Nanobody design against Carboxydocella phosphocarrier protein HPr

Target, HPr: MVQQTAAVKNPTGLHARPAALLIQAASRFKADIRLAKGEKEVDARSLMGILTLTARPGDILTVKASGEDAAQAVATITTLVQSPLDEM

Starting nanobody: EVQLVESGGGLVEAGGSLRLSCVASGLTSSIGVMAWFRQVPGQEREFVSHIRWGSGRTYYADSVKGRFTISRDNAKNAMYLQMNELKPDDTAVYYCAATDLPLKFAVSVPLYQFWGQGTQVTVSS

This is the structural model for those sequences.
């Protein structure tokens, strides 16, 4: 199991569009990837799961992964969480 | 799967110019952003510039802004980096990289899934 915390940097939090980008990135990996905020832990490939985190700018998420590419998965997902993802 | 091949590196005197090329092949329709990174031995890869593949909009690291120009040729699936006013500090292996994520600012290594082999640029004083 690999994990790392990341502060949400996206100005509007993790709404549907940023969540879709996270899911797209997660699909590159074979690892089981989870996102946690406090006591809530959700599947990084679940749109409804990510939305239920109600992640807002500055919230601290824990990115967790297990599997053969877990380290790469955690690095990619934490980087995205810490990125401004809103773009038209 | 995307394959990336860089070319155009070499030895040049300070103040000189070089043009790097990167040709993409394979599933190139999935490319969202292409980028140049560079690496000095013993250091992490450093972002240089990227171009959003669909729109052509560019972004530059502060250290190269005004001296380097990134461009693309969609017909050839090629990306270029025109490097002018080269300094010894620009000496590095330059890497072409691509990601399928349509990001406005894709400045970190973990965001890129496809990488070329690198081409050496050496700037002598």
């Amino acid at each position: 199991m690999v994990q790392q915390t990341a502060a949400v940097k996206n100005p509007t939090g993790l709404h549907a569009r940023p969540a879709a980008l996270l899911i797209q990135a997660a699909s590159r990996f074979k690892a089981d990837i989870r996102l946690a905020k406090g006591e809530k832990e959700v599947d990084a490939r679940s749109l409804m799961g990510i939305l239920t985190l109600t992640a807002r700018p500055g919230d601290i998420l824990t990115v967790k992964a297990s599997g053969e590419d877990a380290a790469q998965a955690v690095a990619t997902i934490t980087t995205l969480v810490q990125s401004p993802l809103d773009e038209m | 799967e995307v394959q990336l091949v860089e070319s155009g590196g070499g030895l040049v005197e300070a103040g000189g110019s070089l043009r790097l090329s990167c040709v993409a092949s394979g599933l190139t329709s999935s490319i969202g952003v292409m980028a140049w990174f560079r690496q000095v031995p013993g250091q992490e890869r450093e972002f240089v510039s990227h171009i959003r593949w669909g729109s052509g909009r560019t972004y530059y690291a502060d250290s190269v802004k005004g001296r380097f120009t990134i461009s693309r040729d969609n017909a050839k699936n090629a990306m270029y980096l025109q490097m002018n006013e080269l300094k010894p500090d620009d000496t590095a292996v330059y890497y072409c990289a691509a990601t399928d994520l349509p990001l406005k600012f894709a400045v970190s290594v973990p965001l890129y899934q496809f990488w070329g082999q690198g081409t050496q640029v050496t700037v002598s004083s």

The site is a largely helical face of HPr, and the starting binder reaches it through CDR3. Binder Leu101 lies among target Gln24, Ala25, Arg28 and Leu80, while binder Thr99, Asp100 and Gln113 make polar contacts with Arg28. Binder Pro110 and Leu111 rest along the target helix running from Ala75 to Leu80, and binder Lys104 reaches Glu87 near the target's C-terminus.

All structures and binding effects here are computed, and none is measured. Residues are numbered sequentially along each chain, not by an antibody scheme. Each round mutates the best binder so far, called the template, and is compared with it.

1. Computed for Arg52Lys + Lys104Arg: essentially unaltered binding to the target. Position 52, in CDR2, trades a glancing contact with target Glu87 for one with Met88, while position 104 stays against Glu87. Both mutations keep a long, positive side chain near the acidic end of HPr, which may be why little changes. The starting design remains the template.

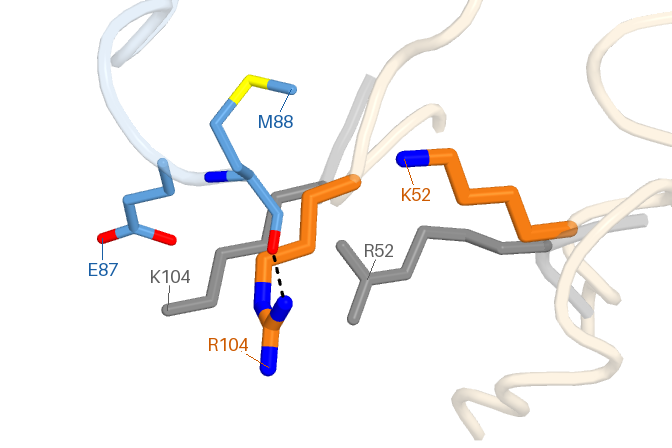
Arg52Lys + Lys104Arg near target Glu87 and Met88, with old side chains gray, new ones orange and target residues blue. In every panel, a dashed line is a polar contact in that particular model; the text goes by what most predictions agree on, which may be fewer bonds.

2. Introduced into the binder, Thr99Tyr + Asp100Thr gives a predicted affinity that is compromised. In the template, Thr99 hydrogen-bonds to target Arg28, and Asp100 forms a salt bridge with Arg28 and a backbone hydrogen bond to Gln24. The variant cannot be placed reliably on the target. Added bulk at 99 or lost charge at 100 could be responsible, and the pair is dropped.

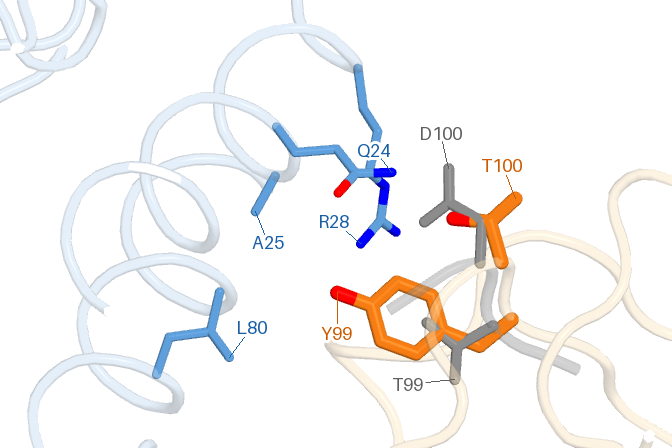
Thr99Tyr + Asp100Thr with target Gln24, Ala25, Arg28 and Leu80.

3. Should the binder carry Lys104Arg alone, its affinity is expected to hold steady. Lysine lies against target Glu87, whereas arginine only brushes Asp86. The charge is retained and the contact seems loose enough to accept either residue. The template keeps lysine.

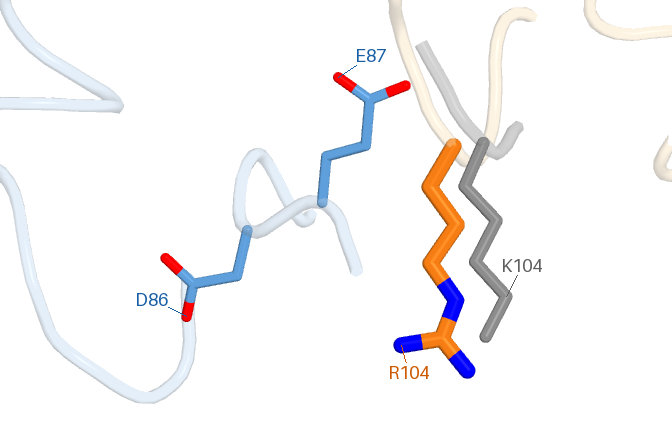
Lys104Arg beside target Asp86 and Glu87.

4. The binder is altered by Leu101Arg + Ser108Arg. Its modelled grip is thereby greatly loosened. Leu101 sits among target Gln24, Ala25, Arg28 and Leu80, while Ser108 only grazes Thr79. No dependable complex emerges. A positive charge in a partly nonpolar hollow beside Arg28 is a plausible cause, though Ser108Arg may contribute. Neither mutation is kept.

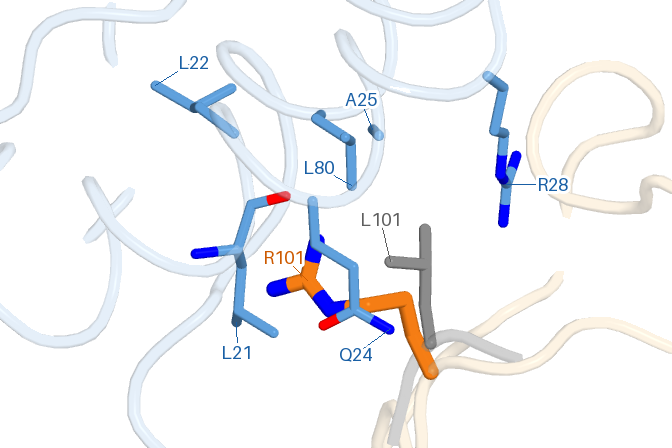
Leu101Arg laid onto the template's pose, among target residues including Gln24, Ala25, Arg28 and Leu80.

5. Under Leu101Pro, predicted binding is far worse. The variant has no trustworthy placement, and this time position 101 alone accounts for the loss. Proline probably cannot span the space from target Ala25 to Leu80 as leucine does, and it also constrains the backbone next to binder Pro102. Leucine stays.

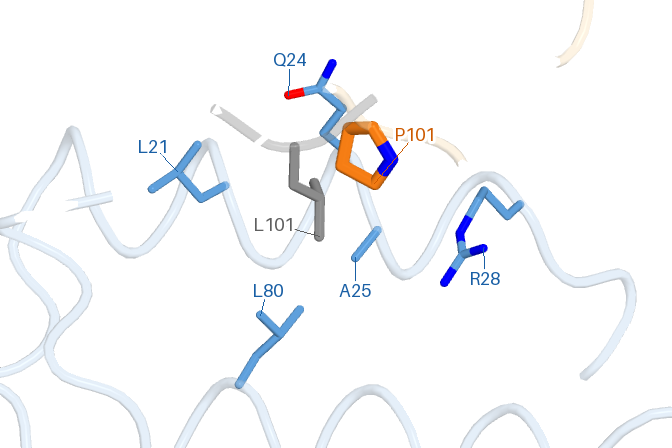
Leu101Pro with target Leu21, Gln24, Ala25, Arg28 and Leu80.

6. When introduced into this binder, Leu101Tyr + Gln113Asp severely impairs computed binding. Gln113 leans against target Arg28 and hydrogen-bonds to it, so aspartate is chemically reasonable there, but the variant finds no settled position. Tyrosine may be too large for leucine's hollow, although the two effects are not separated. The pair is discarded.

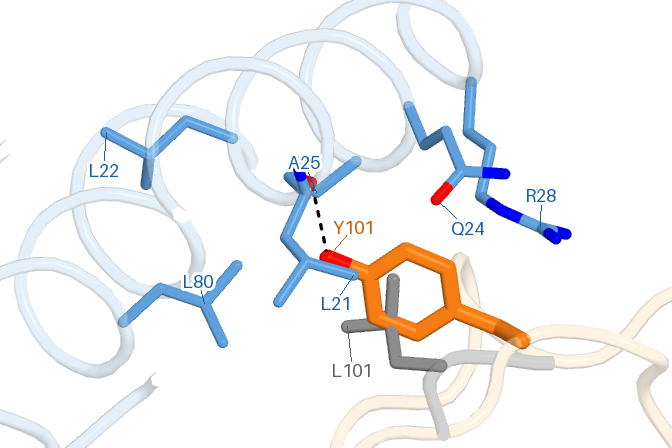
Leu101Tyr with target residues including Gln24, Ala25, Arg28 and Leu80.

7. Computed for Ser108Asp: about the same binding to the target. Serine's faint contact with target Thr79 becomes a fuller one with aspartate. The new carboxylate gains no salt bridge, and the position appears peripheral. The template is unchanged.

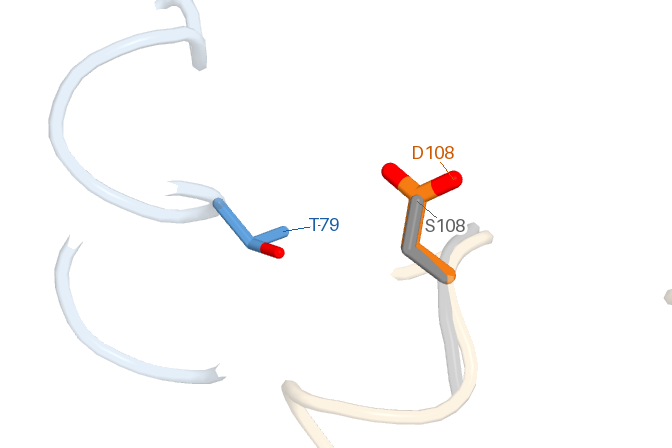
Ser108Asp beside target Thr79.

8. Introduced into the binder, Phe105Asn gives a predicted affinity that is improved. Phenylalanine only skims target Pro84, and asparagine lightly meets Glu87 and Met88. The clearer change is in its neighbours: binder Leu103 and Lys104 both gain contact with target Met88, while Leu103 leaves Leu80. Removing a bulky, little-used ring may let the loop and the target's C-terminus settle together. This variant becomes the template.

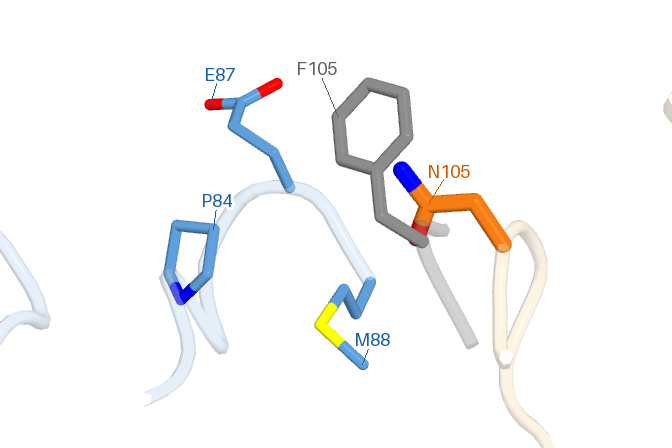
Phe105Asn near target Pro84, Glu87 and Met88.

9. Should the binder carry Lys104Arg + Gln113Asp, its affinity is expected to fall. Asp113 turns a simple contact with target Arg28 into a salt bridge, and Arg104 adds target Pro84 and Asp86 to lysine's partners, Glu87 and Met88. However, the whole binder shifts. It gains contacts with target Phe29, Thr76 and Glu87, but loses the Asp100 backbone bond to Gln24, the Leu101 contact with Leu80 and the Leu103 contact with Met88. These losses apparently outweigh the new salt bridge, and the pair is dropped.

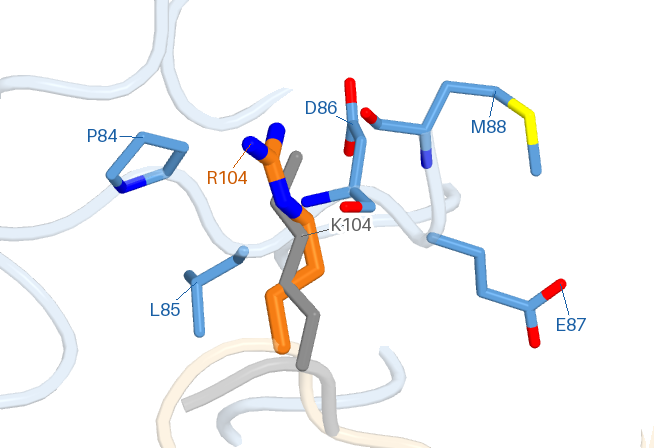
Lys104Arg beside target Pro84 through Met88, with the old binder laid onto the new pose.

10. The binder is altered by Leu101Tyr + Pro110Thr. Its predicted grip is thereby much loosened. The mutations replace the central leucine and a proline that rests on target Ala75 and hydrogen-bonds through its backbone to Thr76. The resulting pose is too uncertain to interpret. Tyr101 is shared with round 6, which makes it a suspect without clearing Thr110. The template stands.

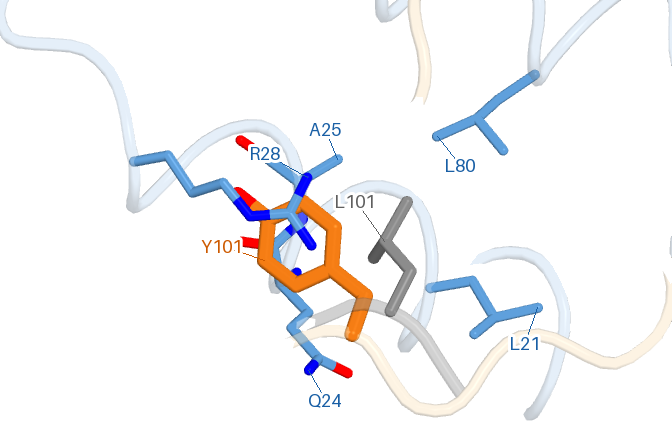
Leu101Tyr laid onto the template's pose, with target Leu21, Gln24, Ala25, Arg28 and Leu80.

11. Under Lys104Arg, now alongside Asn105, modelled binding is essentially unaffected. Arginine keeps lysine's contact with target Met88 but gives up Glu87. This suggests that the loss in round 9 comes from Gln113Asp, alone or in combination with arginine. Lysine remains in the template.

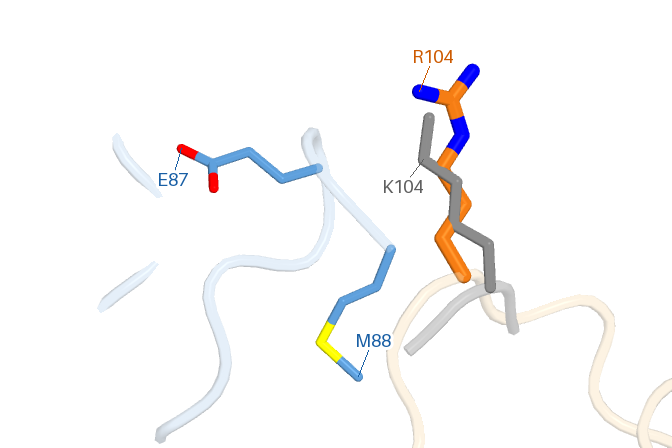
Lys104Arg with target Glu87 and Met88.

12. When introduced into this binder, Pro110Val impairs predicted binding. Valine preserves the contact with target Ala75 and the backbone bond to Thr76, and also reaches Thr79. Yet binder Leu101 loses target Leu80, as it does in round 9. Proline's rigidity may help hold the loop so that Leu101 seats fully, and proline is retained.

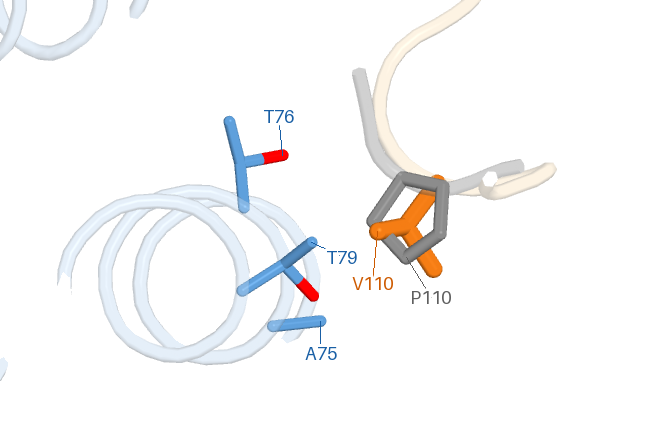
Pro110Val against target Ala75, Thr76 and Thr79.

13. Computed for Arg52Met + Lys104Arg: much tighter binding to the target. Arg104 keeps the contact with target Met88 and now hydrogen-bonds to the backbone of Glu87. Position 52 has no consistent target contact before or after. Since Lys104Arg alone is neutral on this template, the gain appears to need Met52, by itself or together with Arg104. Removing a positive charge from CDR2 might help Arg104 settle, but the contacts do not explain methionine's role. Both mutations enter the template.

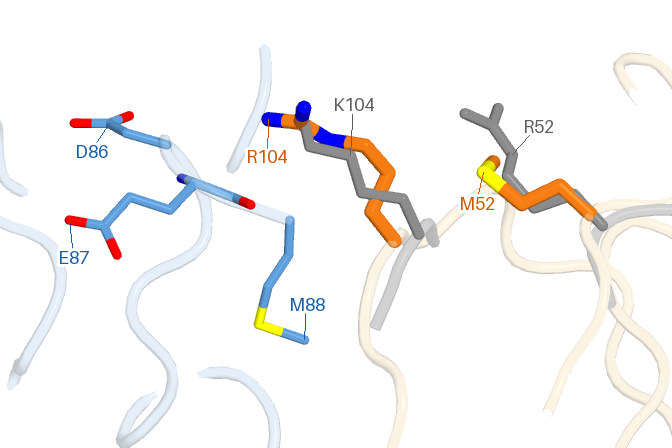
Arg52Met + Lys104Arg with target Asp86, Glu87 and Met88.

14. Introduced into the binder, Leu103Pro + Ser108Arg gives a computed affinity that is badly compromised. Leu103 bridges target Leu21 and Met88, while Ser108 is marginal at Thr79. No credible binding arrangement is found. Proline would shorten the hydrophobic bridge and stiffen the loop, but Arg108 is also present in round 4, so the cause is unresolved. Neither is adopted.

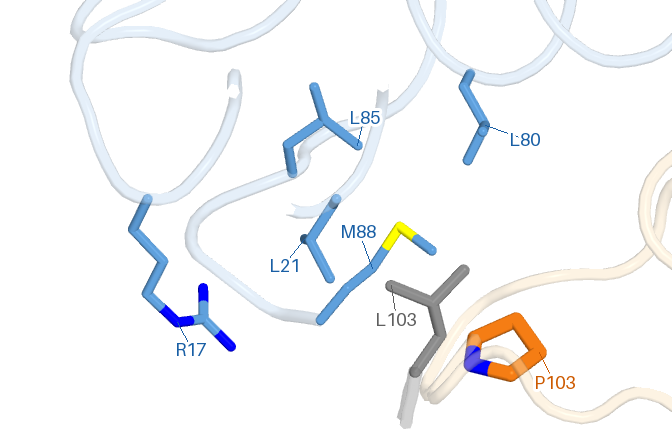
Leu103Pro with target Arg17, Leu21, Leu80, Leu85 and Met88.

15. Should the binder carry Leu101Val + Leu103Phe, its affinity is predicted to fall sharply. In the template, Leu101 meets target Gln24, Ala25 and Leu80, and Leu103 meets Leu21 and Met88. Both replacements are hydrophobic, yet the variant cannot be positioned with confidence. Shape probably matters at one or both sites, since valine is shorter and phenylalanine bulkier. Both leucines stay.

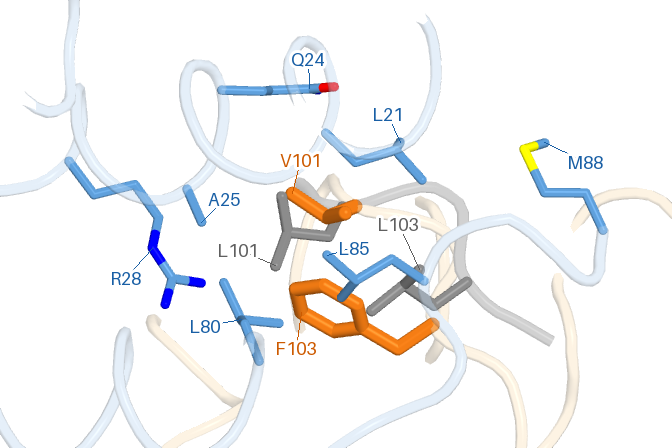
Leu101Val + Leu103Phe among target residues including Leu21, Gln24, Ala25, Leu80 and Met88.

16. The binder is altered by Asp100Thr + Leu103Arg. Its modelled grip is thereby greatly loosened. The template's Asp100 makes a backbone hydrogen bond to target Gln24, and the variant yields no reliable pose to compare. Arg103 would put a charge between nonpolar target Leu21 and Met88, while Thr100 also features in the loss in round 2. Either could be responsible, and the pair is dropped.

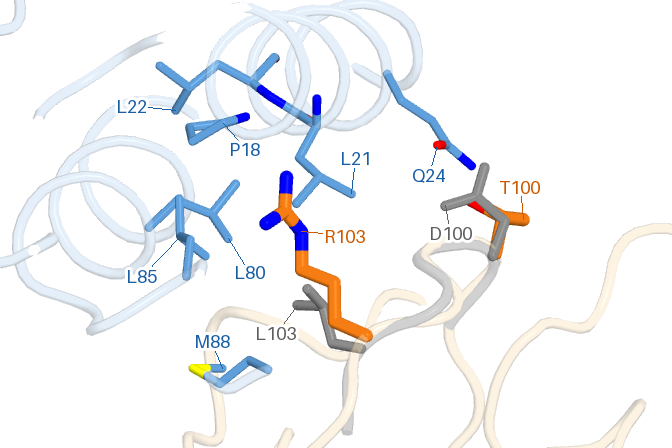
Asp100Thr + Leu103Arg laid onto the template's pose, with target residues including Leu21, Gln24, Leu80 and Met88.

The best design overall comes from round 13 and carries Arg52Met + Lys104Arg + Phe105Asn. It is predicted to bind far better than the start, with moderate confidence in the modelled interface.

Final nanobody: EVQLVESGGGLVEAGGSLRLSCVASGLTSSIGVMAWFRQVPGQEREFVSHIMWGSGRTYYADSVKGRFTISRDNAKNAMYLQMNELKPDDTAVYYCAATDLPLRNAVSVPLYQFWGQGTQVTVSS

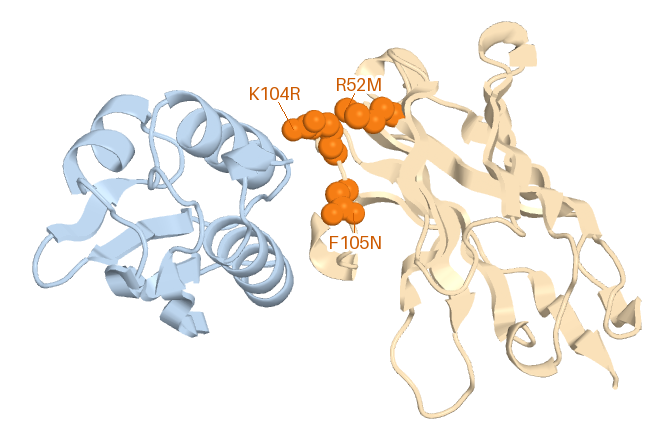
The final complex, with the target pale blue, the binder pale orange and side chains that differ from the start as orange spheres.

The predictions favor a CDR3 that lays closely fitted aliphatic side chains across the HPr helices. Binder Leu101 is the best-supported anchor, against target Gln24, Ala25 and Leu80. Pro102 and Leu103 cover target Leu21, with Leu103 extending to Met88, while Pro110 and Leu111 follow target Ala75, Thr76, Thr79 and Leu80. Pro102 and Leu111 are never mutated, so their importance is inferred from contacts alone.

At the edges, the models favor polar residues. Binder Thr99 and Gln113 meet target Arg28, and Asp100 keeps its backbone bond to Gln24, although its starting salt bridge is absent from the final model. Near the target's C-terminus, they prefer asparagine to phenylalanine at binder position 105, and Arg104 when accompanied by Met52. Position 108 accepts serine or aspartate.

The predictions argue against shortening, enlarging or charging Leu101, and against valine at 110. Replacing Leu103 or Asp100, or introducing Asp113 or Arg108, also looks risky, though that evidence comes only from paired mutations. In these models, an added contact or salt bridge does not pay off when Leu101 comes away from target Leu80.